How does an antibody grip a surface that is greasy in one place and charged right beside it? This site on an Actinomycetes glyoxalase mixes helical leucine, isoleucine and aromatic side chains with acidic and basic ones, next to an acidic loop. A binder has to cover the nonpolar parts without stranding the charges away from water.

Target: MSTTRLRQITHSAATTFSSSTDLTGALIRAAIAHGEHEKRIGAEDPNWPHWYAAYMVAEQAGTELPV

Starting antibody Fv: VH: EVQLVESGGGLVQPGGSLRLSCAASGFTFSNNDMNWVRQAPGKGLEWVGEIETKFLSYTTHYAESVKGRFTISRDDSKNSLYLQMNSLKTEDTAVYYCARLRPPLFGPRWLYGEHAPWGQGTTVTVSS VL: DIVMTQTPLSLSVTPGQPASISCKSSQSVDLEGELDLLNWVLQKPGQSPQRLIYEASKRDSGVPDRFSGSGSGTDFTLKISRVEAEDVGVYYCMQVLSNITFGQGTKLEIK

The structures and outcomes here are all computed, with no experimental test behind them. HC and LC mark the antibody's heavy and light chains, each numbered sequentially. Every trial is compared with the reference, the best design so far.

What happens when HC Gly113Tyr puts a ring into CDR-H3, the third heavy-chain loop?

Prediction: Computed binding goes up. Glycine has no lasting contact, whereas tyrosine lies against target Gly35 and Lys39. A helical glycine leaves an open patch that a flat ring can cover, which probably outweighs the new approach of LC Lys58 to the similarly charged target Lys39. This design becomes the reference.

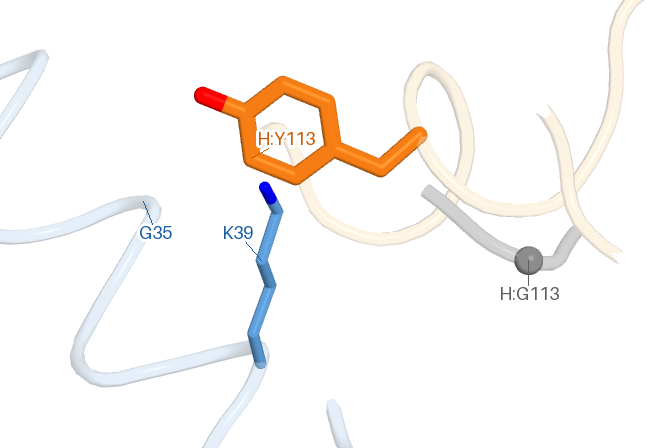
HC Gly113Tyr by target Gly35 and Lys39, with the old binder laid onto the new pose, the old residue gray, the new orange and the target blue. In every panel, a dashed line is a polar contact in that particular model; a bond that most other predictions lack is treated as absent in the text.

What does HC Trp110Tyr, a smaller aromatic in the same loop, do?

Prediction: The swap is predicted to improve binding. Tyrosine keeps the backbone hydrogen bond to target Glu38 and the packing against target Glu38, Gly42, Ala43 and Glu44. It also reaches target Lys39, so it may fit better where helix meets loop. The swap is carried forward.

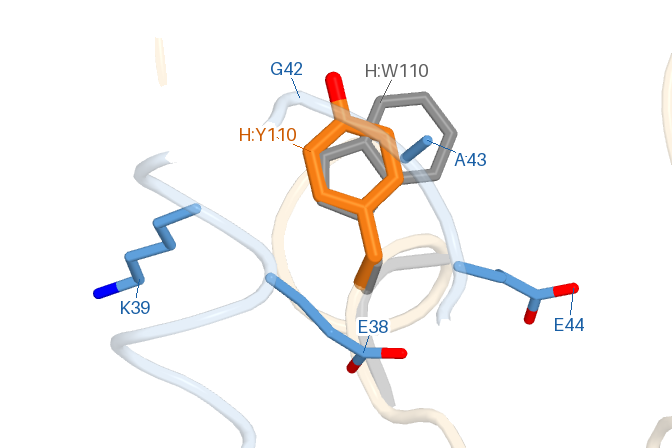
HC Trp110Tyr with target Glu38, Lys39, Gly42, Ala43 and Glu44.

How does HC Pro108Lys fare, placing a positive charge near the acidic loop?

Prediction: The predicted effect is strongly negative. Proline rests against target Glu44 and Trp48, while lysine leaves Trp48 and lies along target Glu44, Asp45 and Pro46. Nearby acids apparently cannot make up for losing proline's rigidity and its contact with the aromatic ring.

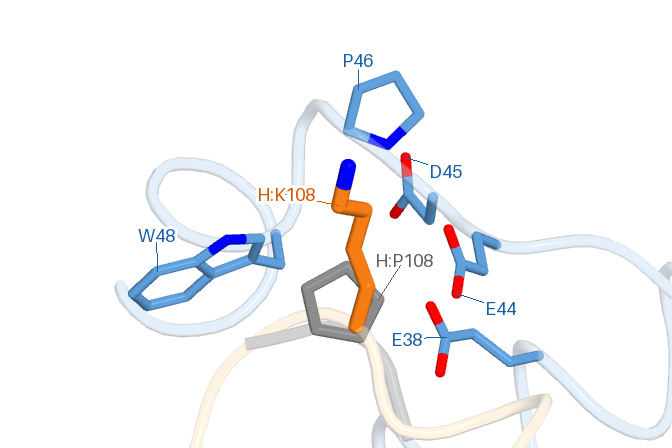
HC Pro108Lys near target Glu44, Asp45, Pro46 and Trp48.

What if HC Tyr113Ala is combined with LC Leu31Ile and LC Leu35Lys in CDR-L1?

Prediction: Computed binding goes down sharply. Alanine only grazes target Lys39, and the new lysine gives up leucine's contact with target Ile32, while isoleucine still meets target Ile28. Other contacts rearrange too. Lost nonpolar packing is a plausible cause, though no swap can be singled out.

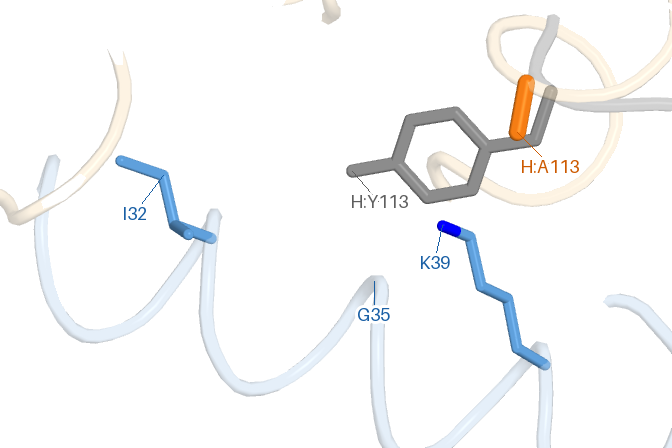
HC Tyr113Ala with target Ile32, Gly35 and Lys39.

What about a larger ring there, with HC Tyr113Trp alone?

Prediction: Predicted binding is reduced. Where tyrosine covers target Gly35 and Lys39, tryptophan makes no consistent contact in this model. The larger ring may be harder to seat against the helix.

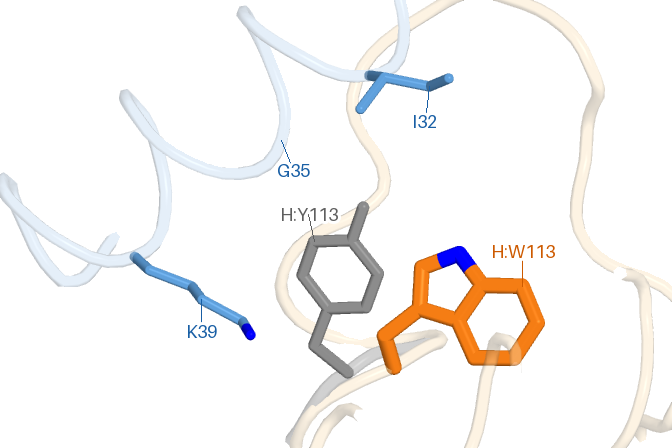
HC Tyr113Trp beside target Ile32, Gly35 and Lys39.

How does CDR-H3 respond to HC Pro108Gly, HC Arg109Ser and HC Tyr110Trp together?

Prediction: The combination is predicted to impair binding severely. In the reference, this stretch hydrogen-bonds to target Glu38 through its backbone and contacts the target's loop and Trp48. The variant cannot be placed reliably, so its contacts offer no explanation.

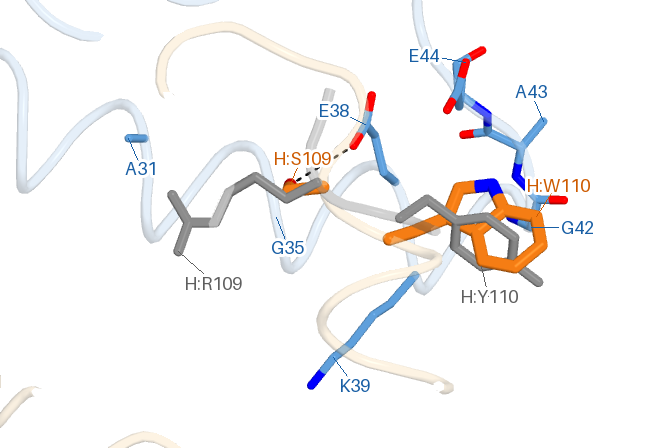
HC Tyr110Trp and HC Arg109Ser near target Gly35, Glu38, Lys39 and Glu44.

What does one added hydroxyl do in the CDR-H3 swap HC Phe106Tyr?

Prediction: Predicted binding is greatly reduced. Phenylalanine nestles among target Leu27, Ile28, Trp48 and Tyr52, but tyrosine merely brushes the aromatic pair. This hydrophobic patch probably lacks the room or the hydrogen-bond partner that a buried hydroxyl needs.

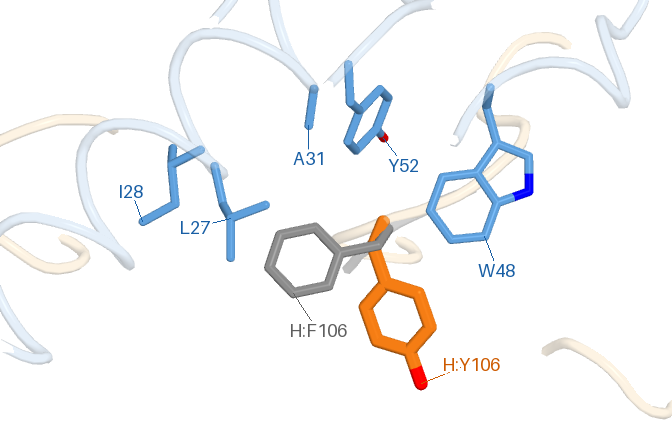
HC Phe106Tyr with target Leu27, Ile28, Ala31, Trp48 and Tyr52.

What follows from HC Pro108Gly, HC Tyr113Gly and HC His115Phe, all in CDR-H3?

Prediction: Computed binding drops steeply. HC Gly108 trades proline's packing for a backbone hydrogen bond to target Glu38, HC Gly113 loses the helix, and neither residue at HC 115 engages the target. Despite new backbone bonds nearby, HC Phe106 slips off target Leu27 and Tyr52. The glycines may leave the loop too flexible.

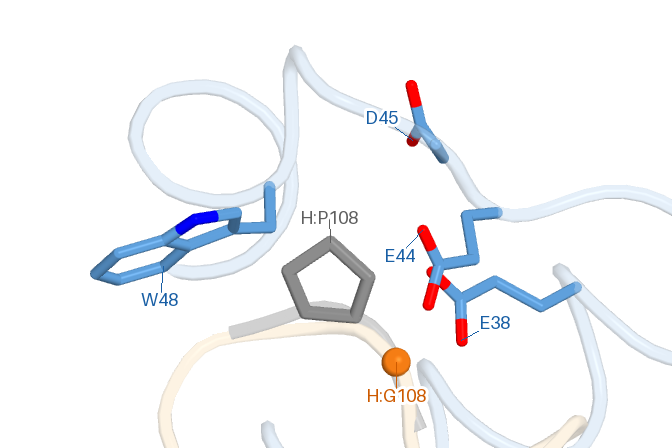
HC Pro108Gly near target Glu38, Glu44, Asp45 and Trp48.

Does reversing a charge in CDR-H2 with HC Lys54Glu matter?

Prediction: Predicted binding is essentially unchanged. Neither side chain keeps in touch with the target, which likely explains the indifference. The reference retains lysine.

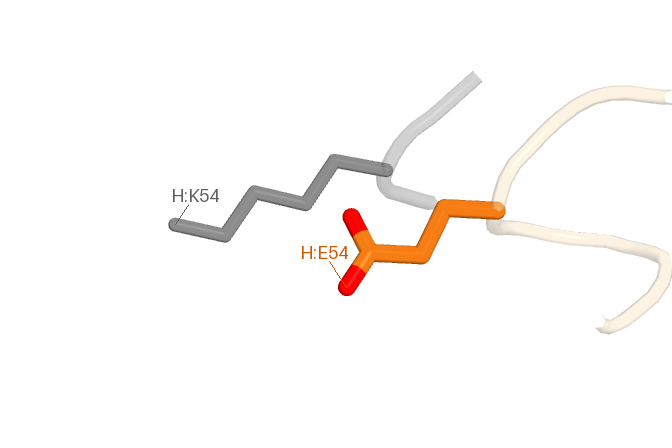
HC Lys54Glu, with no target residue near enough to draw.

What do HC Phe106Leu, HC Pro108Arg and HC Leu111Lys do as a set?

Prediction: Their predicted effect is strongly negative. The original residues contact the hydrophobic patch and target Glu44. The variant has no trustworthy bound arrangement, so the loss cannot be traced to particular contacts.

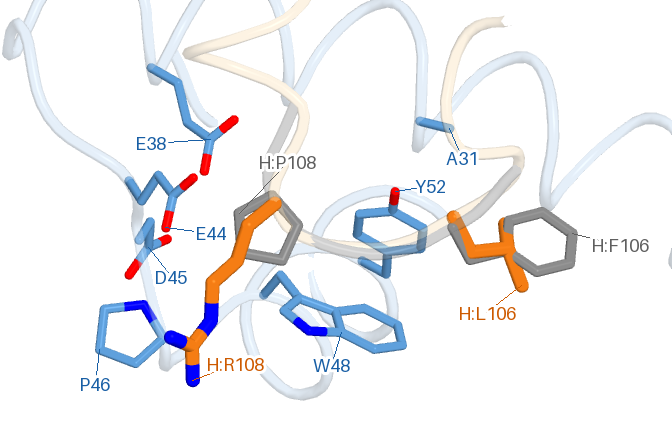
HC Pro108Arg and HC Phe106Leu near target Glu44, Trp48 and Tyr52.

How do HC Leu111Ile and HC Tyr113Trp fare alongside the framework swap LC Tyr54His?

Prediction: Computed binding goes down. Isoleucine only skims target Glu44, where leucine sits closely. Tryptophan does cover target Gly35 and Lys39 this time, and histidine preserves the hydrogen bond to that lysine. Reaching the same residues evidently need not mean fitting them equally well.

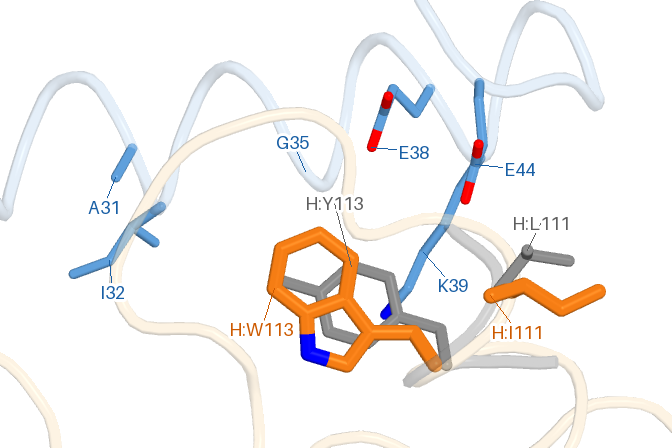
HC Tyr113Trp and HC Leu111Ile with target Gly35, Lys39 and Glu44.

What happens when HC Tyr110Met replaces a ring with a flexible chain?

Prediction: The swap is predicted to impair binding greatly. Methionine keeps the backbone bond to target Glu38 and most of the packing, but misses target Lys39. That modest change hardly explains so large a drop, and the ring's flat, rigid shape may be what matters.

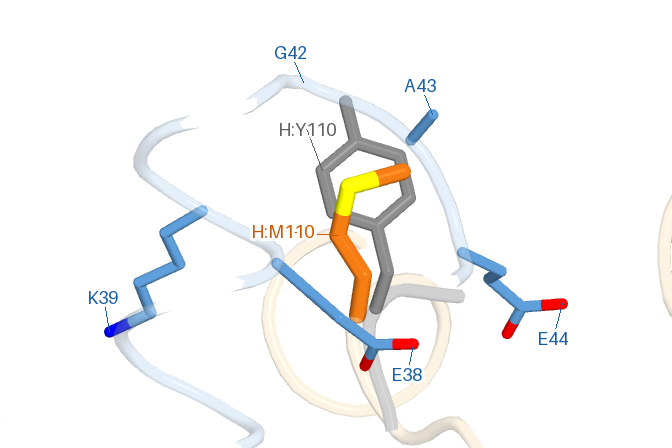
HC Tyr110Met with target Glu38, Lys39, Gly42, Ala43 and Glu44.

What about HC Tyr113Leu with the polar swaps LC Leu31Asp and LC Leu35Asn?

Prediction: The predicted effect is negative. Each new residue keeps its predecessor's partners, although HC Phe106 loses target Tyr52. Pressing polar groups against target Ile28 and Ile32 may carry a cost, but that cannot be separated from removing the ring.

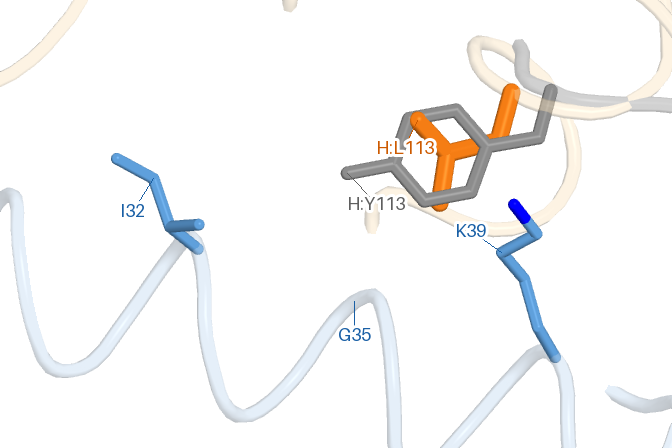
HC Tyr113Leu beside target Ile32, Gly35 and Lys39.

Where do the CDR-H3 swaps HC Leu105Tyr, HC Tyr110Met and HC Leu111Ile lead?

Prediction: Predicted binding is much reduced. In the reference, HC Leu105 grazes target Ala31 and the other two residues meet the acidic loop. No dependable pose emerges for comparison, though the methionine, damaging on its own, probably contributes.

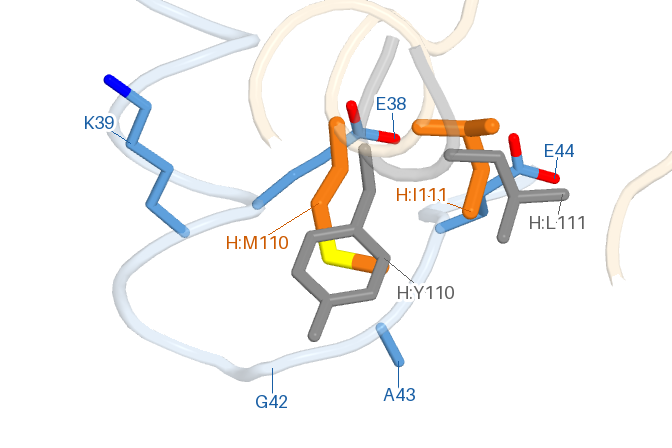
HC Tyr110Met and HC Leu111Ile near target Glu38, Lys39 and Glu44.

What does a charge reversal in CDR-H3, HC Arg109Asp, bring?

Prediction: Computed binding goes down by a wide margin. The backbone hydrogen bond to target Glu38 survives, but aspartate puts a negative charge beside that glutamate. HC Tyr113 also loses target Gly35 and Lys39, suggesting that repulsion disturbs the loop's seating.

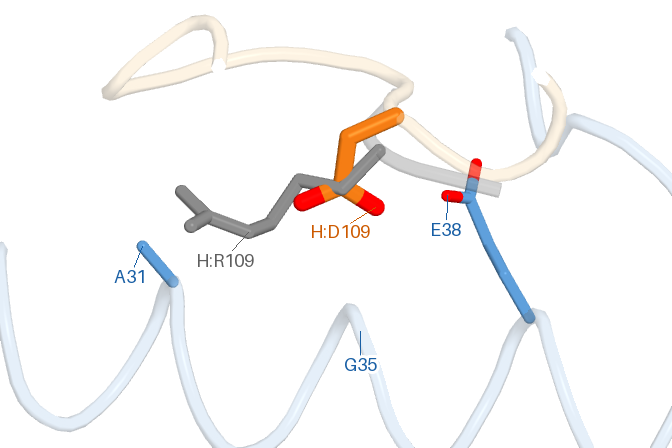
HC Arg109Asp with target Ala31, Gly35 and Glu38.

What comes of one swap in each heavy-chain CDR: HC Asn32Tyr, HC Leu56Phe and HC Glu114Lys?

Prediction: The predicted effect is positive. Unlike asparagine, the CDR-H1 tyrosine reaches target Glu44, both packing and hydrogen-bonding, and HC Thr28 gains a hydrogen bond there too. HC positions 56 and 114 have no regular contact before or after, while LC Lys58 loses its salt bridge to target Glu36. The new bonds may explain the gain, but no swap is tested alone. All three enter the reference.

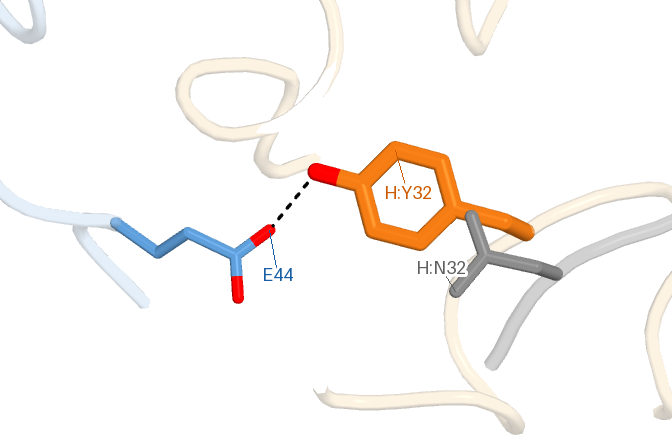
HC Asn32Tyr beside target Glu44.

The best design overall carries HC Gly113Tyr, Trp110Tyr, Asn32Tyr, Leu56Phe and Glu114Lys. Its predicted binding is far better than the starting antibody's, and its interface is modelled with moderate confidence.

Final design: VH: EVQLVESGGGLVQPGGSLRLSCAASGFTFSNYDMNWVRQAPGKGLEWVGEIETKFFSYTTHYAESVKGRFTISRDDSKNSLYLQMNSLKTEDTAVYYCARLRPPLFGPRYLYYKHAPWGQGTTVTVSS VL: DIVMTQTPLSLSVTPGQPASISCKSSQSVDLEGELDLLNWVLQKPGQSPQRLIYEASKRDSGVPDRFSGSGSGTDFTLKISRVEAEDVGVYYCMQVLSNITFGQGTKLEIK

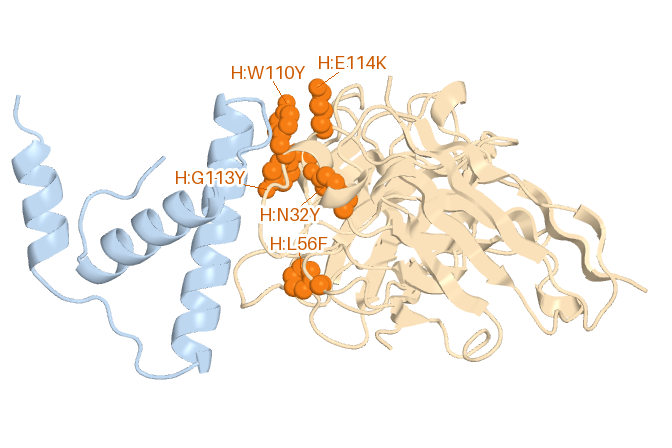
The whole final complex, with the target pale blue, the binder pale orange and side chains that differ from the start as orange spheres.

For this target, the predictions favor an interface carried by CDR-H3. They prefer phenylalanine at HC 106 in the hydrophobic patch, proline at HC 108 against target Trp48, and arginine over aspartate at HC 109, whose backbone joins that of HC 110 in bonding to target Glu38. Tyrosine is the best residue tried at both HC 110, where the target's helix meets its loop, and HC 113, over target Gly35 and Lys39.

On the weaker evidence of combined swaps, they also favor hydrogen-bond donors in CDR-H1 facing target Glu44, and nonpolar residues at LC 31 and 35 facing target Ile28 and Ile32. They advise against a hydroxyl in the hydrophobic patch, an acid beside target Glu38, replacing the proline, or exchanging either of those CDR-H3 tyrosines for something bulkier or more flexible.